# Editing a nanobody against a putative serine-protein kinase

The target was a putative serine-protein kinase from Rhodobacterales, or possibly one domain of it. Its binding site lay mainly on β-strands, with adjoining loop and helix residues.

Target sequence: MESEQLRPFRVCVESGQYAAREALREFLDALRPLKLDVEESGTIELVLAEVLNNIVEHAYPPSQPSGPIAIECAHRQDGLILKIKDEGHAMPDGKMPLGELTPLDVELEDMPEGGFGWFLISHLAKDVRYARVGHENHLNMRLAVGTS

Starting nanobody: QVQLVESGGGLVQAGDSLRLSCAASGRTFSLNAMAWFRQAPGKEREFVAAINLIDDETYYADSVRGRFTISKDNAKNTVNLRMNSLKSEDTAIYYCAAARRQLRSDYPTESEFDYWGQGTQVTVSS

In silico complex, binder last:
């Protein structure tokens, strides 16, 4: 059996209507060597979709030119280390709208579409940190998947 | 788009050292790796060295291992190739290349690279 090493990698897409779908397809393809189960893959999909849609909405609003969004990923013993970068406008008040992880007591099936991302990030994402570095937004986090 | 510009080529004597540079500009956010390939007269273009831009891991063709060093300048999406102990067999046009996707192996092929420079001539005289 020939094994493929999972090297740290980067996925980059242009902001826009289909950015999250395109980025997730490439991102999950790159993670195939980890053989994540359906729950792990679904969790990644939901968290990243929320983050990417937030970036498209706030870093690249319709009044501004589109631009790149990059996802860097490294696999460690304790999960996936992610850095999501863009060149758009800085986030309001120096915080990603998702960076204020407030617990919500709501039923999962009753959660508004946008609110599900807050729930997952507050539960699964560790070490969430936003920074403006030069003219780039950097969002760092660790997802506790790929540990098994 | 990404544009790659090589520099540093020239004429040197066997045993000399030479340093090539490749500056990437444009949407460099998209790049996973950069590499050097070379093409000697009458031969196919061949892999020389590559670097993963995310973790700085490096890869070398057997013919240059121990003599050439690829490195990244973090200040400017610039990749350098320091070539020591040059031989007449190293005479070639050296091309910089960049890849949008992660490298699949330690010996990448041309098809993995999306962007190419125009090349810089290195000539090693006996």

All structures and binding effects described here were computed, not measured at the bench. Numbering runs sequentially along each chain and follows no antibody scheme.

The nanobody's binding loops, CDR1 to CDR3, converged on target residues Arg7 to Arg10. Each variant was made from, and compared with, the incumbent, the best design so far.

## 1. I54F/R100N/R101P/D106F

In CDR2, Ile54 rested on target Pro8, Phe9 and Arg10. In CDR3, Arg100 grazed target Arg10 and Glu26, while Arg101 and Asp106 formed salt bridges with target Glu26 and Arg7, respectively. The model judged the variant far less likely to bind and could not place it reliably. Lost charge pairing or crowding by phenylalanine may have contributed.

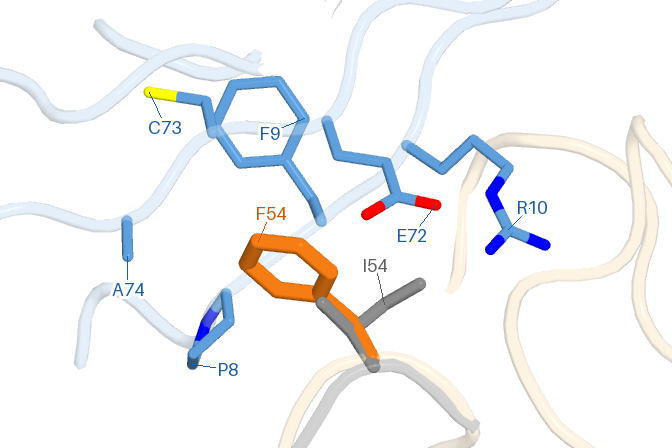
I54F laid onto the earlier pose near target Pro8, Phe9, Arg10 and Glu72, with the old side chain gray, the new one orange and the target blue. These views use one predicted model apiece and draw its polar contacts as dashes; the description keeps to bonds found in a majority of the models.

## 2. D55N/E57D/Y107E/D114N

Asp55 in CDR2 lay against target Pro8, whereas binder Glu57, Tyr107 and Asp114 had no lasting target contact. Predicted binding became less likely, and no dependable pose emerged. Several charges changed together, so the cause remained unclear.

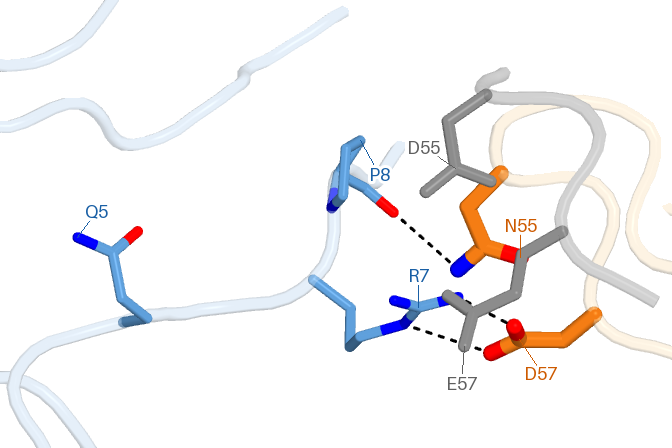
D55N and E57D beside target Gln5, Arg7 and Pro8.

## 3. L103A

Leu103 in CDR3 only brushed target Arg7. With alanine there, the nanobody was less likely to bind, by the model, and its placement became uncertain. So light a contact hardly explained the loss; leucine's bulk may also have supported the loop.

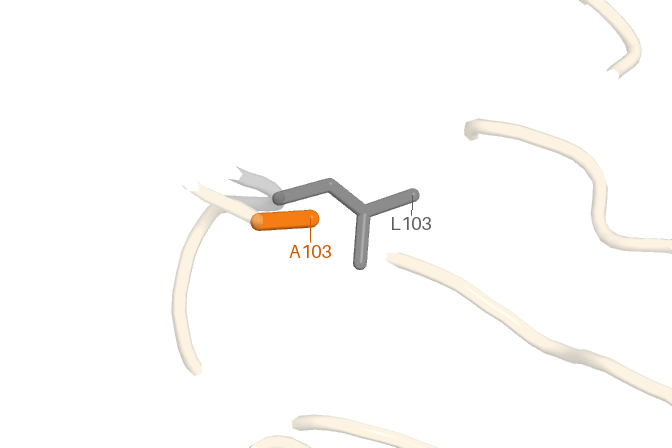
L103A, with no target residue near enough to draw.

## 4. A99L

Ala99, at the base of CDR3, had no regular contact with the target. The model found this variant far more likely to bind, and it became the incumbent. Leu99 made no persistent contact either. The larger hydrophobic side chain may have improved packing within the nanobody and steadied its loops.

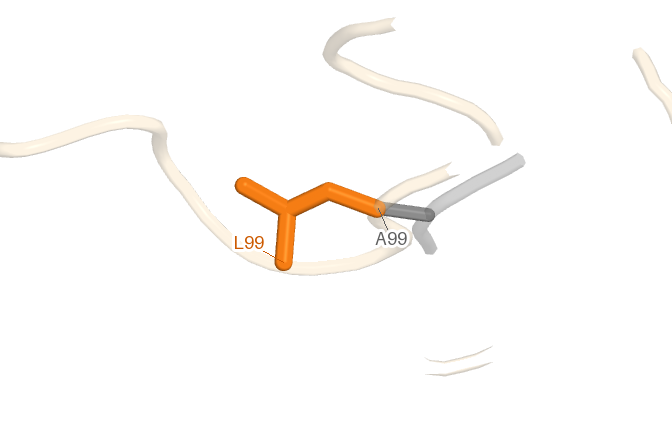
A99L, with no target residue in drawing range.

## 5. T28V

Thr28 in CDR1 lightly touched target Arg10. The modelled likelihood of binding hardly moved, and the incumbent stayed. Valine, which replaces threonine's hydroxyl with a methyl group, kept the same faint contact, suggesting that the hydroxyl contributed little.

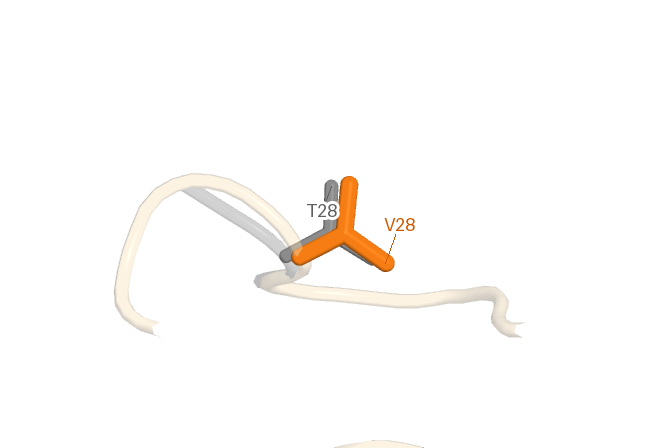
T28V, with no target residue close enough to show.

## 6. T28R

This edit replaced the same threonine, at the fringe of target Arg10, with a long, positive side chain. The variant was about as likely to bind, by the model, and was not retained. Binder Arg28 found no stable partner. Both substitutions suggested a tolerant, peripheral position.

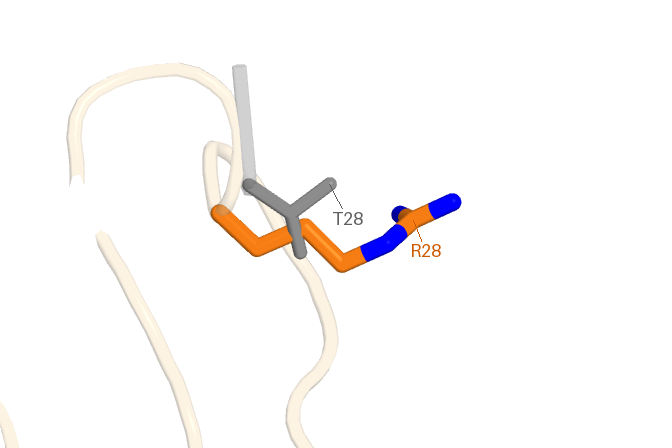
T28R, with no target residue near enough to draw.

## 7. R100Y

In the A99L incumbent, Arg100 of CDR3 formed a salt bridge with target Glu26. The model rated the tyrosine variant less likely to bind. Tyr100 hydrogen-bonded to the backbone of target Cys12 instead, while binder Phe29 lost contact with target Ala70 and Lys85. Accommodating the new ring may have displaced CDR1.

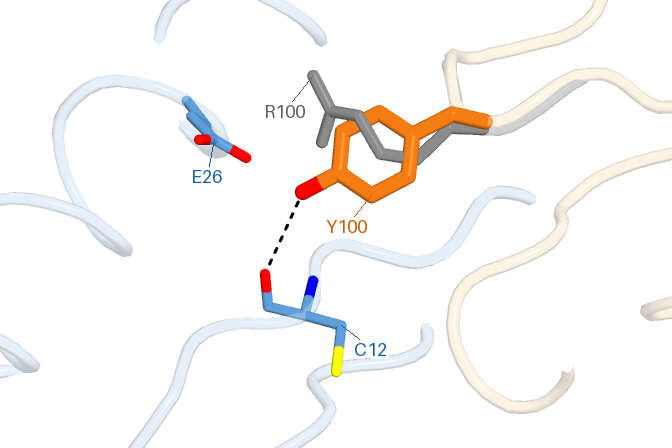
R100Y beside target Cys12 and Glu26.

## 8. I54V

Ile54 in CDR2 sat against target Pro8, Phe9 and Arg10. Trimming it to valine made binding more likely, by the model, and I54V joined A99L in the incumbent. Val54 kept those partners and added target Glu72, although binder Phe29 lost its backbone hydrogen bond to target Arg10 and its contact with Lys85. The smaller branched side chain perhaps let CDR2 settle closer.

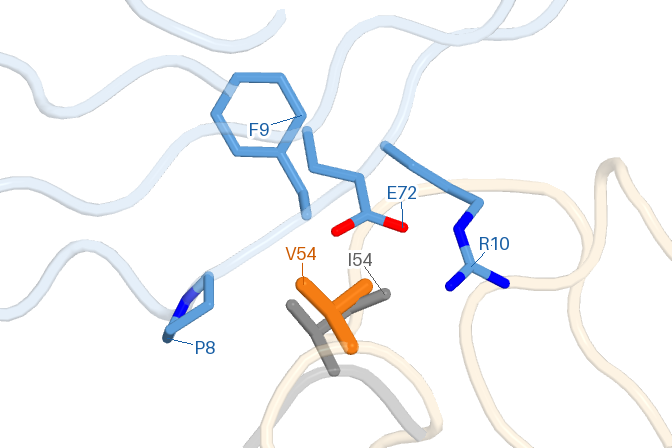
I54V among target Pro8, Phe9, Arg10 and Glu72.

## 9. L31I

Leu31 in CDR1 hydrogen-bonded through its backbone to target Arg10. The variant was predicted to be less likely to bind. Ile31 preserved that bond, so the contacts did not explain the result. Branching nearer the backbone may have suited this incumbent's loop less well.

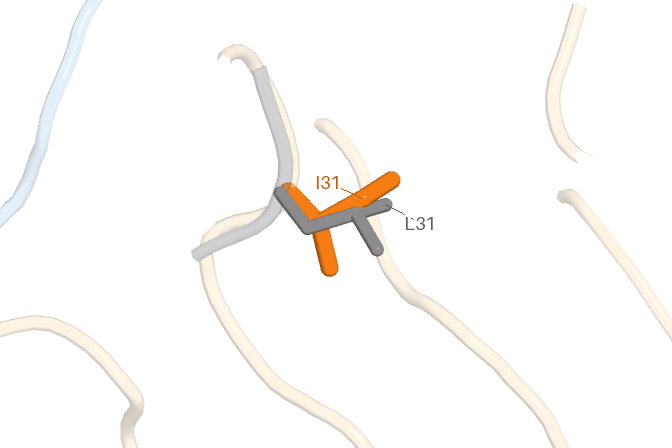
L31I, with no target residue in drawing range.

## 10. L31T/N52R/L103W/S105A

The backbone of binder Leu31 bonded to target Arg10, and Asn52 in CDR2 hydrogen-bonded to the backbone of target Pro8. In CDR3, Leu103 and Ser105 skimmed target Arg7. Binding became far less likely in the model, with no reliable pose. Arginine may have been too long for the asparagine's place, but its effect was not isolated.

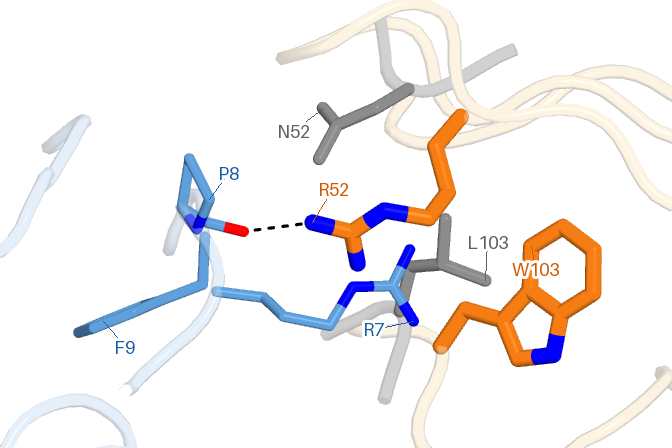
N52R and L103W near target Arg7, Pro8 and Phe9.

## 11. D106S

Asp106 in CDR3 paired its negative charge with target Arg7. Serine left the predicted chance of binding about the same, and the incumbent stood. Ser106 only grazed that arginine, so the salt bridge appeared dispensable. Surface charge pairs often yield little because water competes for both partners.

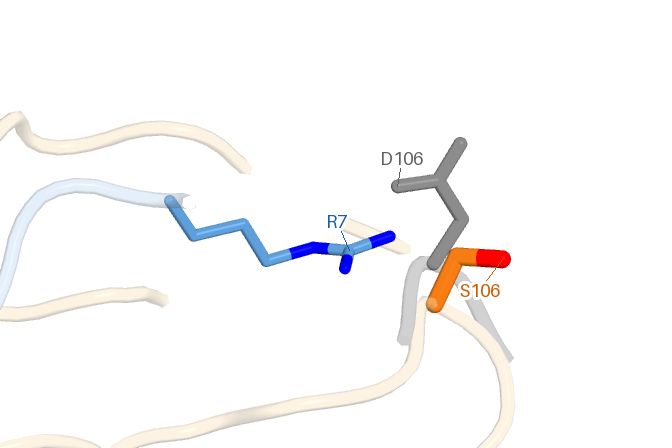
D106S beside target Arg7.

## 12. F29W/Q102P/R104L/D114N

Phe29 in CDR1 lay on target Cys12, Pro68 and Ala70. In CDR3, Gln102 rested on target Phe9, and Asp114 had no consistent target partner. Binder Arg104 hydrogen-bonded through its backbone to target Arg7 but sat near the like charge of target Arg32.

By the model, this variant was more likely to bind, and all four edits entered the incumbent. Trp29 covered target Pro68, Ala70, Lys85, Asp86, Glu87 and Glu136 and hydrogen-bonded to Glu87. Binder Pro102 and Leu104 preserved the Phe9 packing and Arg7 bond, Asn114 remained unengaged, and binder Leu53 gained a backbone hydrogen bond to target Arg10.

Tryptophan offers a broader ring with a hydrogen-bond donor, proline restricts a loop, and neutral leucine avoids charge repulsion. Any of these could have helped, but none was tested alone.

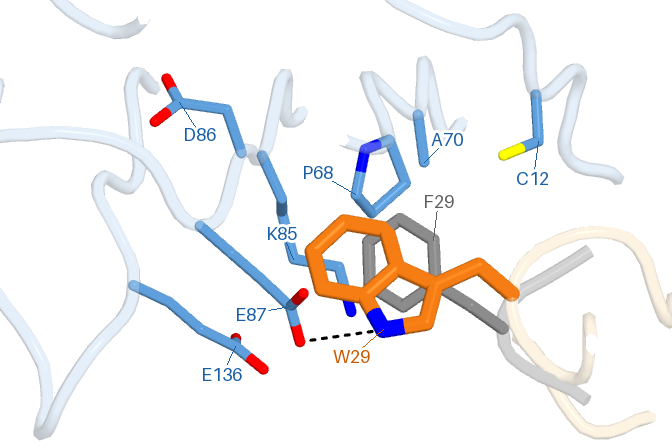
F29W among target Cys12, Pro68, Ala70, Lys85, Asp86, Glu87 and Glu136.

## 13. R100E

Binder Arg100 still formed its salt bridge with target Glu26. After charge reversal, the model considered binding about equally likely, and arginine stayed. Glu100 held no lasting contact. The bridge therefore seemed optional, suggesting that the earlier R100Y loss owed more to the ring than to the missing charge.

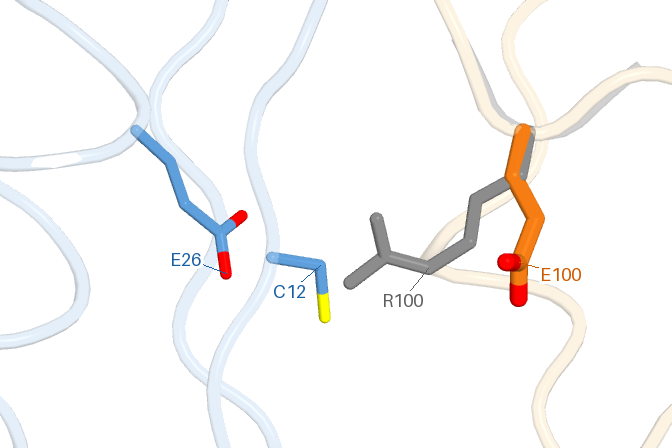
R100E near target Cys12 and Glu26.

## 14. L104W

Leu104 in CDR3 held target Arg7 through a backbone hydrogen bond. Tryptophan made the nanobody far less likely to bind, by the model. Trp104 kept that bond, pressed against target Ala30, Arg32 and Pro33, and hydrogen-bonded to the Ala30 backbone. Binder Tyr59 and Pro102 also gained contacts, with target Arg7 and Ala30, respectively.

However, binder Trp29 lost its packing against target Pro68, Ala70 and Lys85. Extra bulk at one end of the interface may have tipped the other end away.

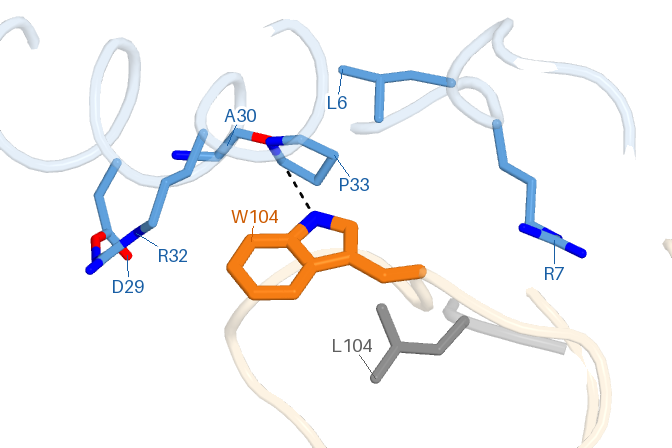
L104W beside target Arg7, Ala30, Arg32 and Pro33.

## 15. S30T/L31T/R100D/L103A

In CDR1, Ser30 brushed target Cys12, and Leu31 made its backbone bond to target Arg10. In CDR3, Arg100 paired with target Glu26, and Leu103 now lay against target Arg7. The prediction made this variant far less likely to bind.

Both threonines preserved the earlier contacts, but Asp100 had no regular partner and Ala103 scarcely reached Arg7. Binder Asn32 also lost its packing on target Phe9, and binder Leu104 its bond to Arg7. L103A, unfavorable alone earlier, was a plausible contributor.

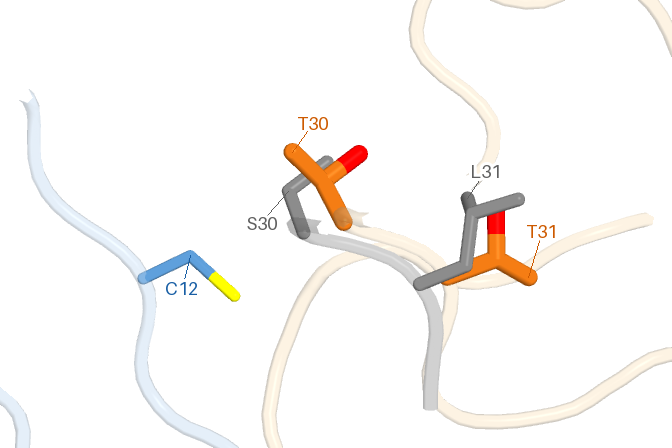
L31T and S30T near target Cys12.

## 16. L31I

Binder Leu31, still bonded through its backbone to target Arg10, was changed to isoleucine in the newer incumbent. This time the modelled likelihood of binding was essentially unchanged, and leucine stayed. The bond again survived, so the edit's cost apparently depended on the surrounding sequence.

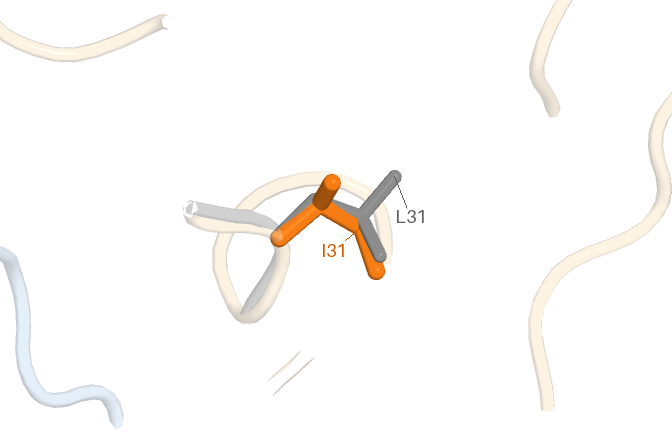
L31I, with no target residue close enough to show.

## 17. S30R/N32Q/V54I/D55S

In CDR1, Ser30 grazed target Cys12, while Asn32 lay on target Phe9 and hydrogen-bonded to the Arg10 backbone. In CDR2, Val54 touched target Pro8, Phe9, Arg10 and Glu72, and Asp55 touched target Pro8. The model found binding far less likely and gave no trustworthy placement. Reversing the favorable I54V edit may have contributed, though the effects could not be separated.

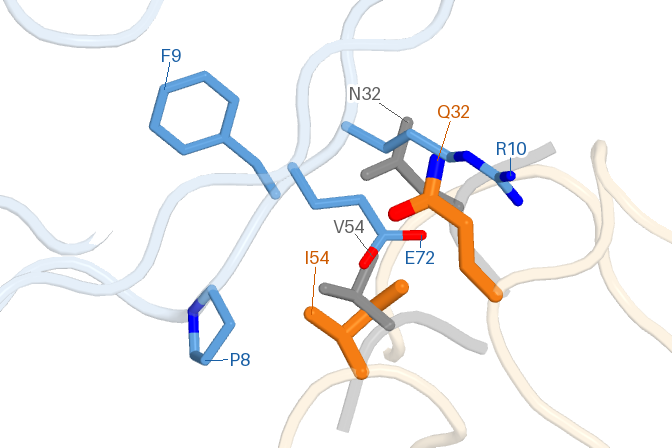
V54I and N32Q among target Pro8, Phe9, Arg10 and Glu72.

## 18. N32Q

Here the only edit was to binder Asn32, which contacted target Phe9 and the Arg10 backbone. This variant was also far less likely to bind, by the model, and lacked a dependable pose. Glutamine carries the same amide one carbon farther out, so the backbone hydrogen bond probably required asparagine's shorter reach. This edit could have sufficed for the preceding loss.

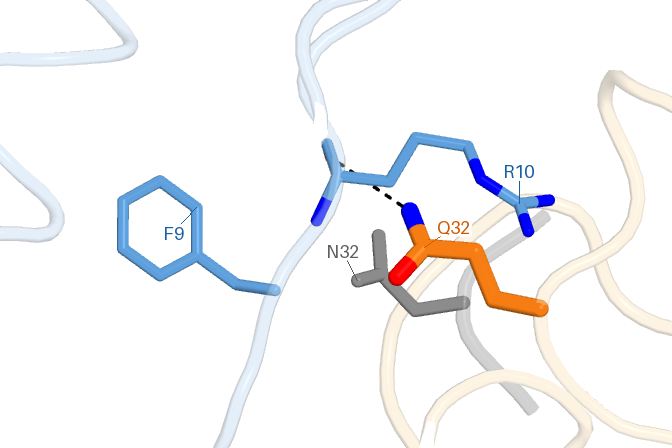
N32Q beside target Phe9 and Arg10.

## The final design and the target's preferences

The best design carried F29W/I54V/A99L/Q102P/R104L/D114N. By the model, it was far more likely to bind than the starting nanobody, and its interface was predicted with confidence.

Final sequence: QVQLVESGGGLVQAGDSLRLSCAASGRTWSLNAMAWFRQAPGKEREFVAAINLVDDETYYADSVRGRFTISKDNAKNTVNLRMNSLKSEDTAIYYCAALRRPLLSDYPTESEFNYWGQGTQVTVSS

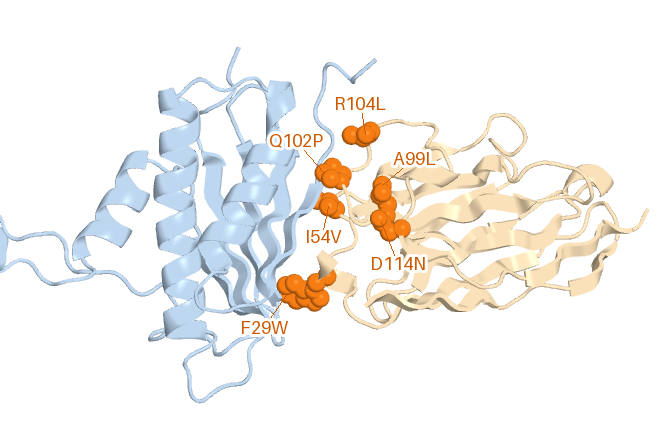
The final complex, with the target pale blue, the binder pale orange and side chains that differ from the start as orange spheres.

The predictions favored a binder that closely followed target Arg7 to Arg10. Binder Asn32 and Asn52 supplied short amides to that segment's backbone, while binder Leu31, Leu53 and Leu104 bonded to it through their own backbones. Around them, the model preferred valine to isoleucine at binder position 54 and leucine to alanine at 103. Leucine at 99 gave the largest predicted gain, apparently indirectly. Tryptophan at 29, covering the target patch around Ala70 and Glu87, was favored as part of a set with Pro102, Leu104 and Asn114.

Binder position 28 tolerated change, and the salt bridges from Arg100 and Asp106 each appeared expendable. The predictions argued against lengthening Asn32, shrinking Leu103, or placing large aromatic rings at 100 or 104, where new contacts came with a loss of packing at binder position 29.